Client: The target is interleukin-1 alpha from Macaca fascicularis: SAPFSFLSNMTYHFIRIIKHEFILNDTLNQTIIRANDQYLTAAAIHNLDEAVKFDMGAYTSSKDDTKVPVILRISKTQLYVSAQDEDQPVLLKEMPEIPKTITGSETNFLFFWETHGTKNYFISVAHPNLFIATKHDNWVCLAKGLPSITDFQILENQA

The starting minibinder is: MSDEEFDRLISNLSALGDSFIFFLIVLAMNFADDPRFTRYLNRVKDELSPKERRFIFRLLDAYRERRRAAQ

Consultant: Every structure and binding effect discussed here is inferred by computation, not measured.

Client: What happens when the binder takes p.Asp18Phe, p.Glu52Tyr and p.Arg58Asn together?

Consultant: Computed binding goes down sharply, so the start remains the running best. Originally, binder Asp18 hydrogen-bonds to the backbone of target Arg16, Glu52 forms a salt bridge with that arginine, and Arg58 rests against target Asp65. The altered binder cannot be placed reliably. Losing complementary charges may be responsible, but no single change can be blamed.

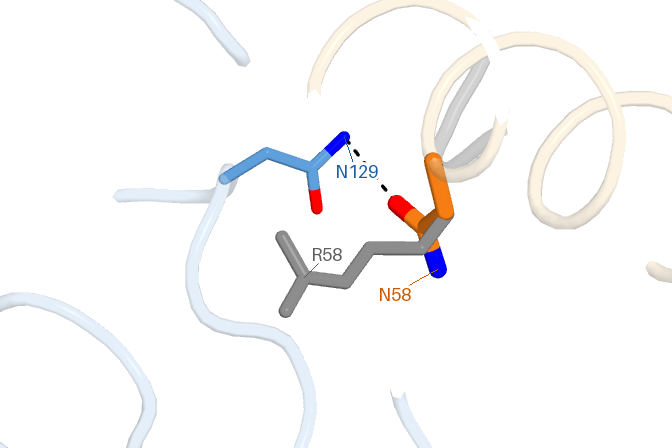
The p.Arg58Asn site with the old binder overlaid on the new pose, showing the old side chain in gray, the new in orange and target Asn129 in blue. Here and below, any dashes link polar atoms that lie close in one sampled model; only those that persist from model to model count as bonds in the text.

Client: What about p.Leu16Lys, p.Asn42Glu and p.Glu52Asp?

Consultant: This step is a predicted gain, and all three enter the running best. The shorter Asp52, in helix 4, keeps the salt bridge to target Arg16 and also packs against it. Binder Lys16 grazes target Glu156, while position 42 has no lasting contact. A snugger fit at the arginine may help, though its contribution is not isolated.

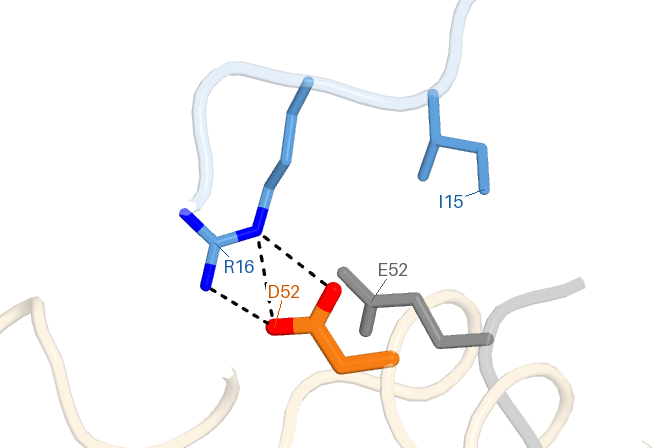
The p.Glu52Asp change beside target Ile15 and Arg16.

Client: And p.Arg58Gln?

Consultant: Computed binding is essentially unchanged, so Arg58 stays. Its faint contact with target Asp65 gives way to an equally faint one with target Asp64, suggesting that this charge contributes little.

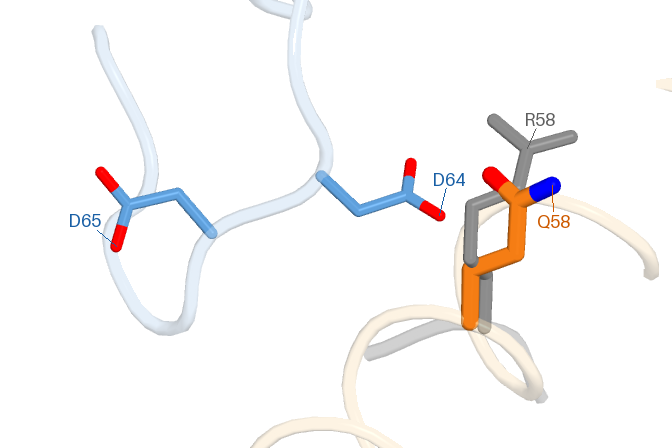
The p.Arg58Gln change with target Asp64 and Asp65.

Client: What does p.Asp18Glu do?

Consultant: It is predicted to weaken binding and is dropped. In a binder loop, Asp18 skims target Arg16, Ile18 and His20, whereas the longer glutamate hydrogen-bonds to target Gln158. Binder Phe55 and Ala62 lose some packing, so the new bond may come at the expense of helix 4's fit.

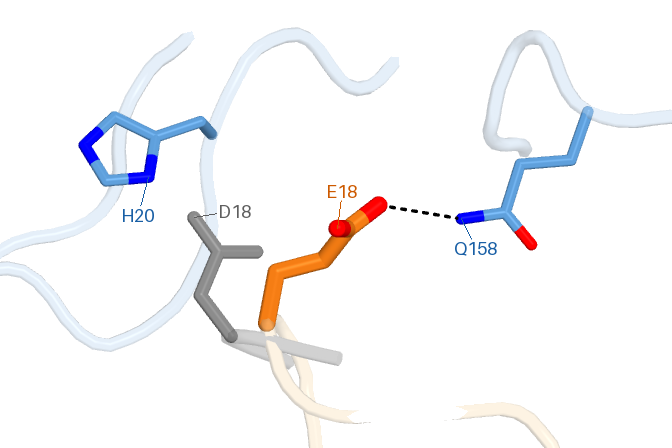
The p.Asp18Glu change with target His20 and Gln158.

Client: How does p.Leu60Ala fare?

Consultant: Predicted binding holds level, and Leu60 is retained. Neither side chain at this helix 4 position steadily touches the target, and the contacts gained and lost elsewhere may cancel out.

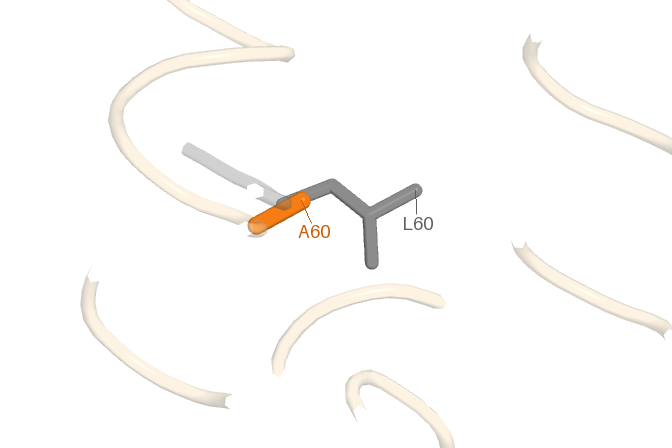
The p.Leu60Ala change, with no target residue near enough to draw.

Client: Suppose the change is p.Ile21Trp?

Consultant: It is expected to make little difference and is not kept. Both residues, in helix 2, lie against target Arg16 and Ile18. There seems to be room for a large ring, but no reward for it.

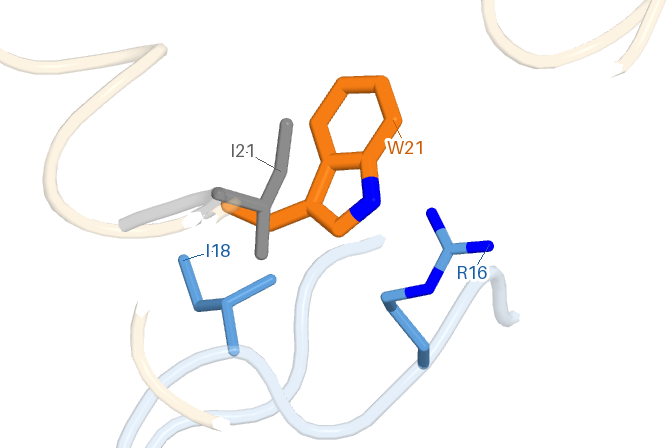
The p.Ile21Trp change against target Arg16 and Ile18.

Client: And its neighbor, with p.Phe22Met?

Consultant: That is a large predicted loss, so Phe22 stays. Its ring nestles among target Ile18, Lys19, Met56, Trp113 and Ile154, a mostly hydrophobic patch. With methionine, no dependable binding arrangement emerges. A flexible nonpolar chain apparently cannot replace the flat, rigid ring.

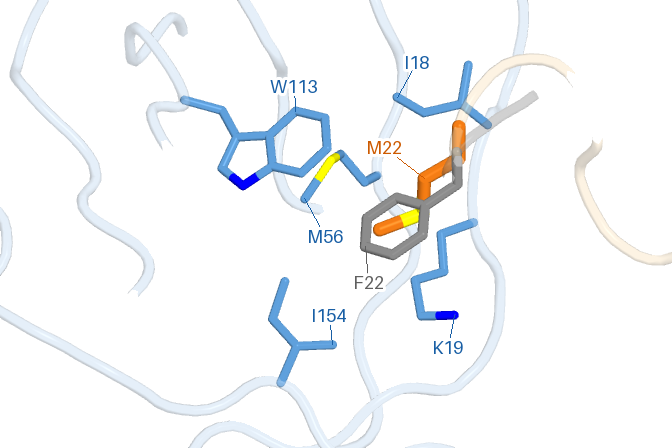
The p.Phe22Met change among target Ile18, Lys19, Met56, Trp113 and Ile154.

Client: What if p.Phe22Met comes with p.Arg66Ser?

Consultant: Computed binding again goes far down, and both are discarded. Besides the ring, this step removes binder Arg66, which hydrogen-bonds to and leans on target Thr66. The resulting placement is uncertain. Since methionine alone does comparable damage, serine's effect cannot be separated.

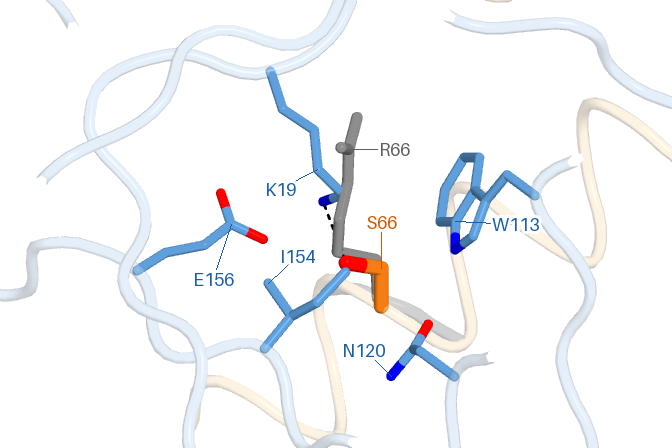
The p.Arg66Ser site, old binder overlaid on the new pose, with target Lys19, Trp113, Asn120, Ile154 and Glu156.

Client: What comes of p.Leu9Met?

Consultant: It is predicted to strengthen binding and joins the running best. Neither residue at this helix 1 position has a stable target partner, so the contacts do not explain the gain.

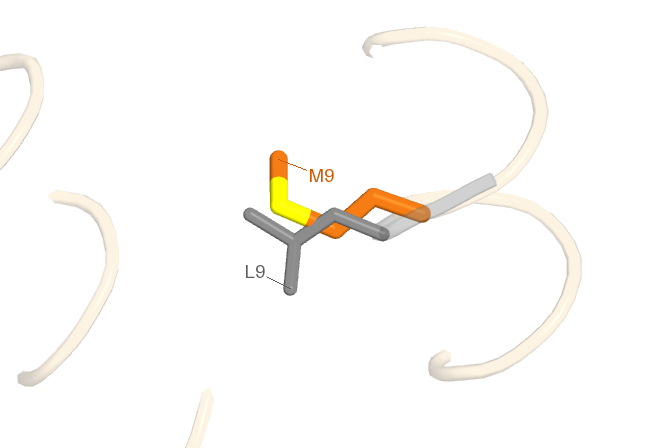
The p.Leu9Met change, with no target residue close enough to show.

Client: How about p.Arg66Ala?

Consultant: It is expected to hurt badly and is left out. Alanine cannot reproduce the arginine's hydrogen bond and packing with target Thr66, and the binder no longer settles convincingly. Arg66 may help anchor this end of helix 4.

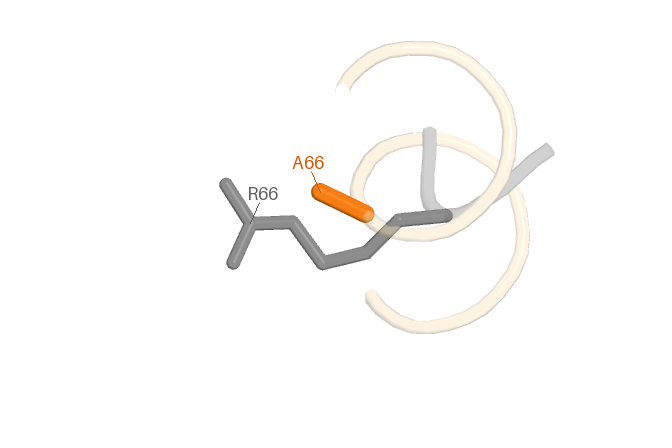
The p.Arg66Ala site, old binder overlaid on the new pose, with no target residue in drawing range.

Client: And p.Ser19Asp together with p.Arg66Ala?

Consultant: Computed binding roughly matches the running best, so neither is adopted. Binder Ser19, in the loop, only brushes target Ile18 and Lys19. Aspartate makes a salt bridge to target Lys19 and a hydrogen bond to target His20, despite the like charge of target Glu156 nearby. Binder Ala66 hardly reaches target Thr66. Comparison with the previous step suggests that the aspartate offsets the missing arginine.

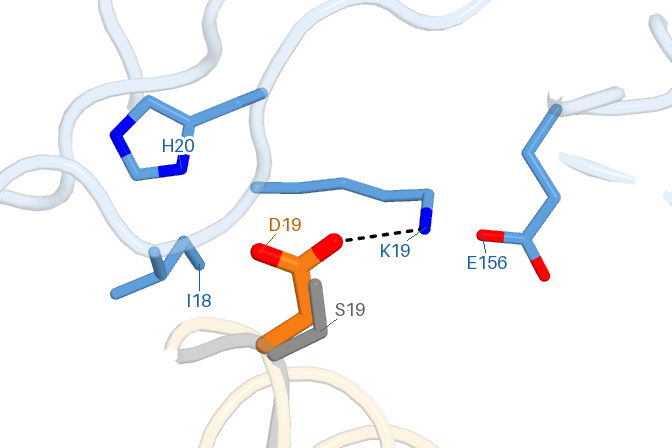
The p.Ser19Asp change with target Ile18, Lys19, His20 and Glu156.

Client: What is the effect of p.Phe22Glu?

Consultant: It is predicted to weaken binding greatly and is rejected. No trustworthy pose remains. Glutamate removes the aromatic packing and would probably bury a charge beside target Met56 and Trp113, which is costly.

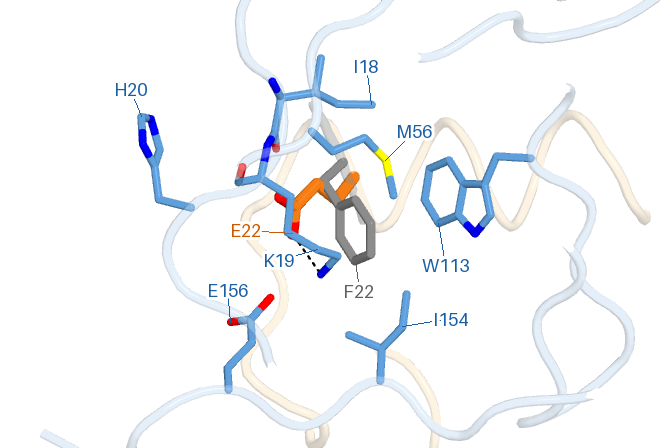
The p.Phe22Glu change amid target residues including Ile18, Lys19, Met56 and Trp113.

Client: What about p.Ser19Asp with p.Tyr63Arg?

Consultant: Computed binding goes up, and both are carried forward. In helix 4, Tyr63 scarcely meets target Thr66. Arginine packs against that threonine, hydrogen-bonds to its backbone and forms a salt bridge with target Glu114. Binder Asp19 only grazes target Ile18 here. The contacts point toward the arginine, but this step does not isolate it.

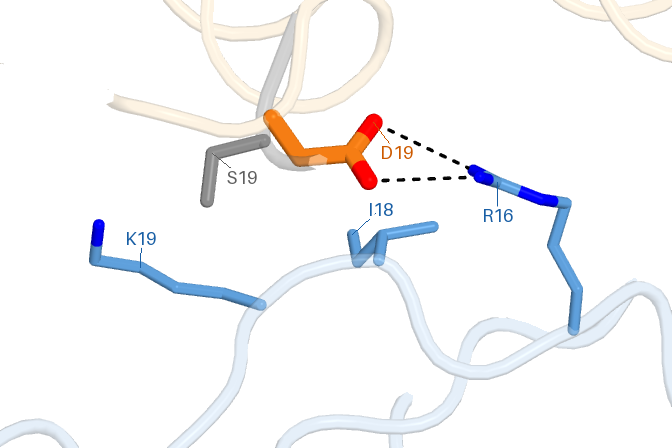
The p.Ser19Asp change with target Arg16, Ile18 and Lys19.

Client: How do p.Asp18Ala, p.Ile21Leu and p.Lys51Glu do together?

Consultant: They give a predicted loss, leaving the running best as it is. Binder position 18 has no steady partner in either model, and Leu21 adds contact with target Ile15. Binder Lys51 packs against that isoleucine and bonds to its backbone, whereas glutamate barely reaches it. This step alone cannot assign the blame.

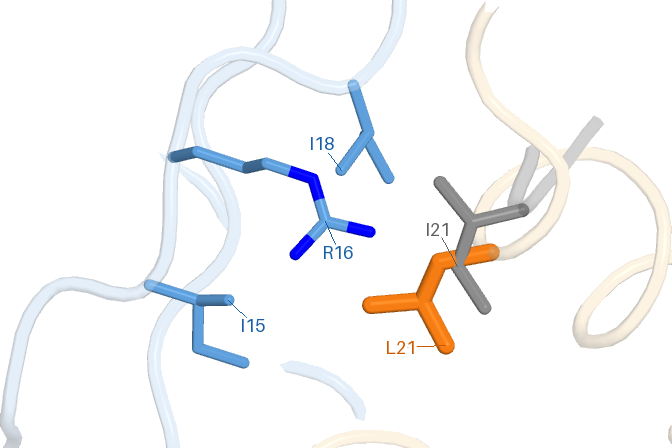
The p.Ile21Leu change with target Ile15, Arg16 and Ile18.

Client: And p.Ile21Leu by itself?

Consultant: It is expected to help slightly and is kept. The side chain holds on to target Ile18 and trades target Arg16 for Ile15. Leucine's shape may suit these nonpolar neighbors, although binder Phe22, Val26 and Met29 each lose some packing.

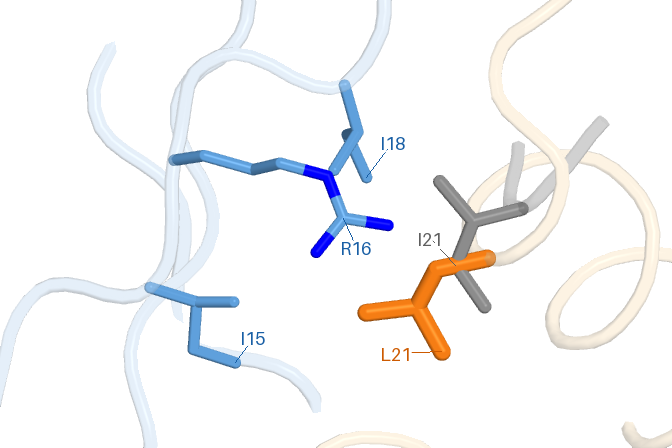
The lone p.Ile21Leu change beside target Ile15, Arg16 and Ile18.

Client: What follows from p.Asp18Glu, p.Phe22Tyr and p.Pro35Glu?

Consultant: Computed binding goes down, so none is retained. Either acid at binder position 18 pairs with target Lys19, tyrosine keeps the phenylalanine's partners, and position 35 makes no lasting contact. Binder Leu21 loses touch with target Ile15. The cause could be the longer acid, unfavorable earlier on its own, or a hydroxyl in a hydrophobic patch.

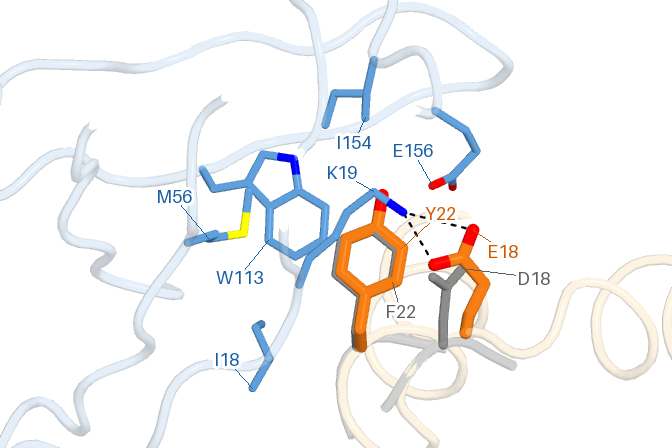
The p.Phe22Tyr and p.Asp18Glu changes with target Ile18, Lys19, Met56, Trp113, Ile154 and Glu156.

Client: And p.Lys51Glu alone?

Consultant: Predicted binding stays about the same, and Lys51 remains. Its packing against target Ile15 disappears at little apparent cost. This design differs from the earlier trio containing p.Lys51Glu only in keeping Asp18, which implicates p.Asp18Ala in that loss.

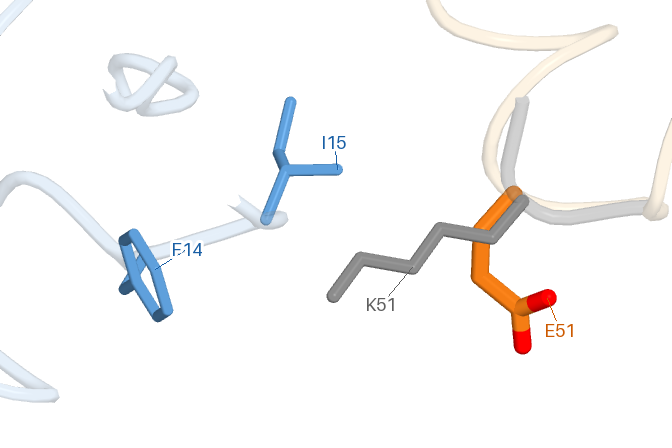
The p.Lys51Glu change near target Phe14 and Ile15.

Client: Which design comes out best overall?

Consultant: The one carrying p.Leu9Met, p.Leu16Lys, p.Ser19Asp, p.Ile21Leu, p.Asn42Glu, p.Glu52Asp and p.Tyr63Arg. It shows a large predicted gain over the start, and its interface is modelled with confidence.

Its sequence is: MSDEEFDRMISNLSAKGDDFLFFLIVLAMNFADDPRFTRYLERVKDELSPKDRRFIFRLLDARRERRRAAQ

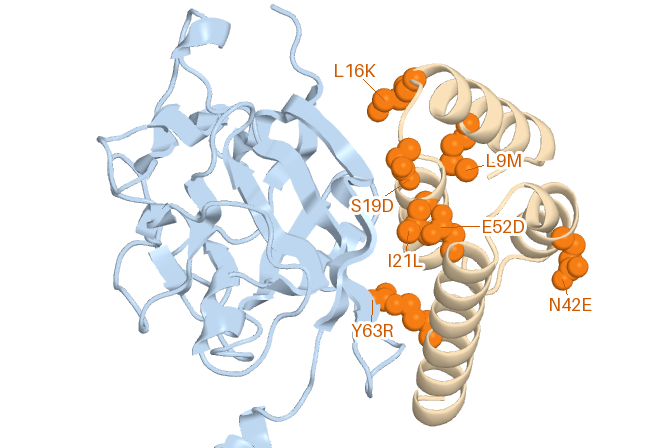
The whole final complex, with the target pale blue, the binder pale orange and side chains that differ from the start as orange spheres.

Client: So what does this target want from a binder?

Consultant: The predictions favor a hydrophobic center with complementary charges around it. Binder Phe22 sits against target Ile18, Met56 and Trp113, supported in helix 2 by the nonpolar Leu21, Ile25, Val26 and Met29. From helix 4, Phe55 and Leu59 cover target Val68. Among these supporting positions only 21 is varied, with leucine slightly preferred.

Around that center, they favor aspartates at binder positions 18, 19 and 52, facing target Lys19 and Arg16. Binder Lys16 pairs with target Glu156, and binder Arg63 with target Glu114, though both arrive alongside other changes. Binder Arg66 adds contact with target Thr66, while positions 51, 58 and 60 tolerate the single changes tried.

The predictions argue against replacing binder Phe22, especially with methionine or glutamate, against lengthening or trimming Asp18, and against removing Arg66 without compensation elsewhere.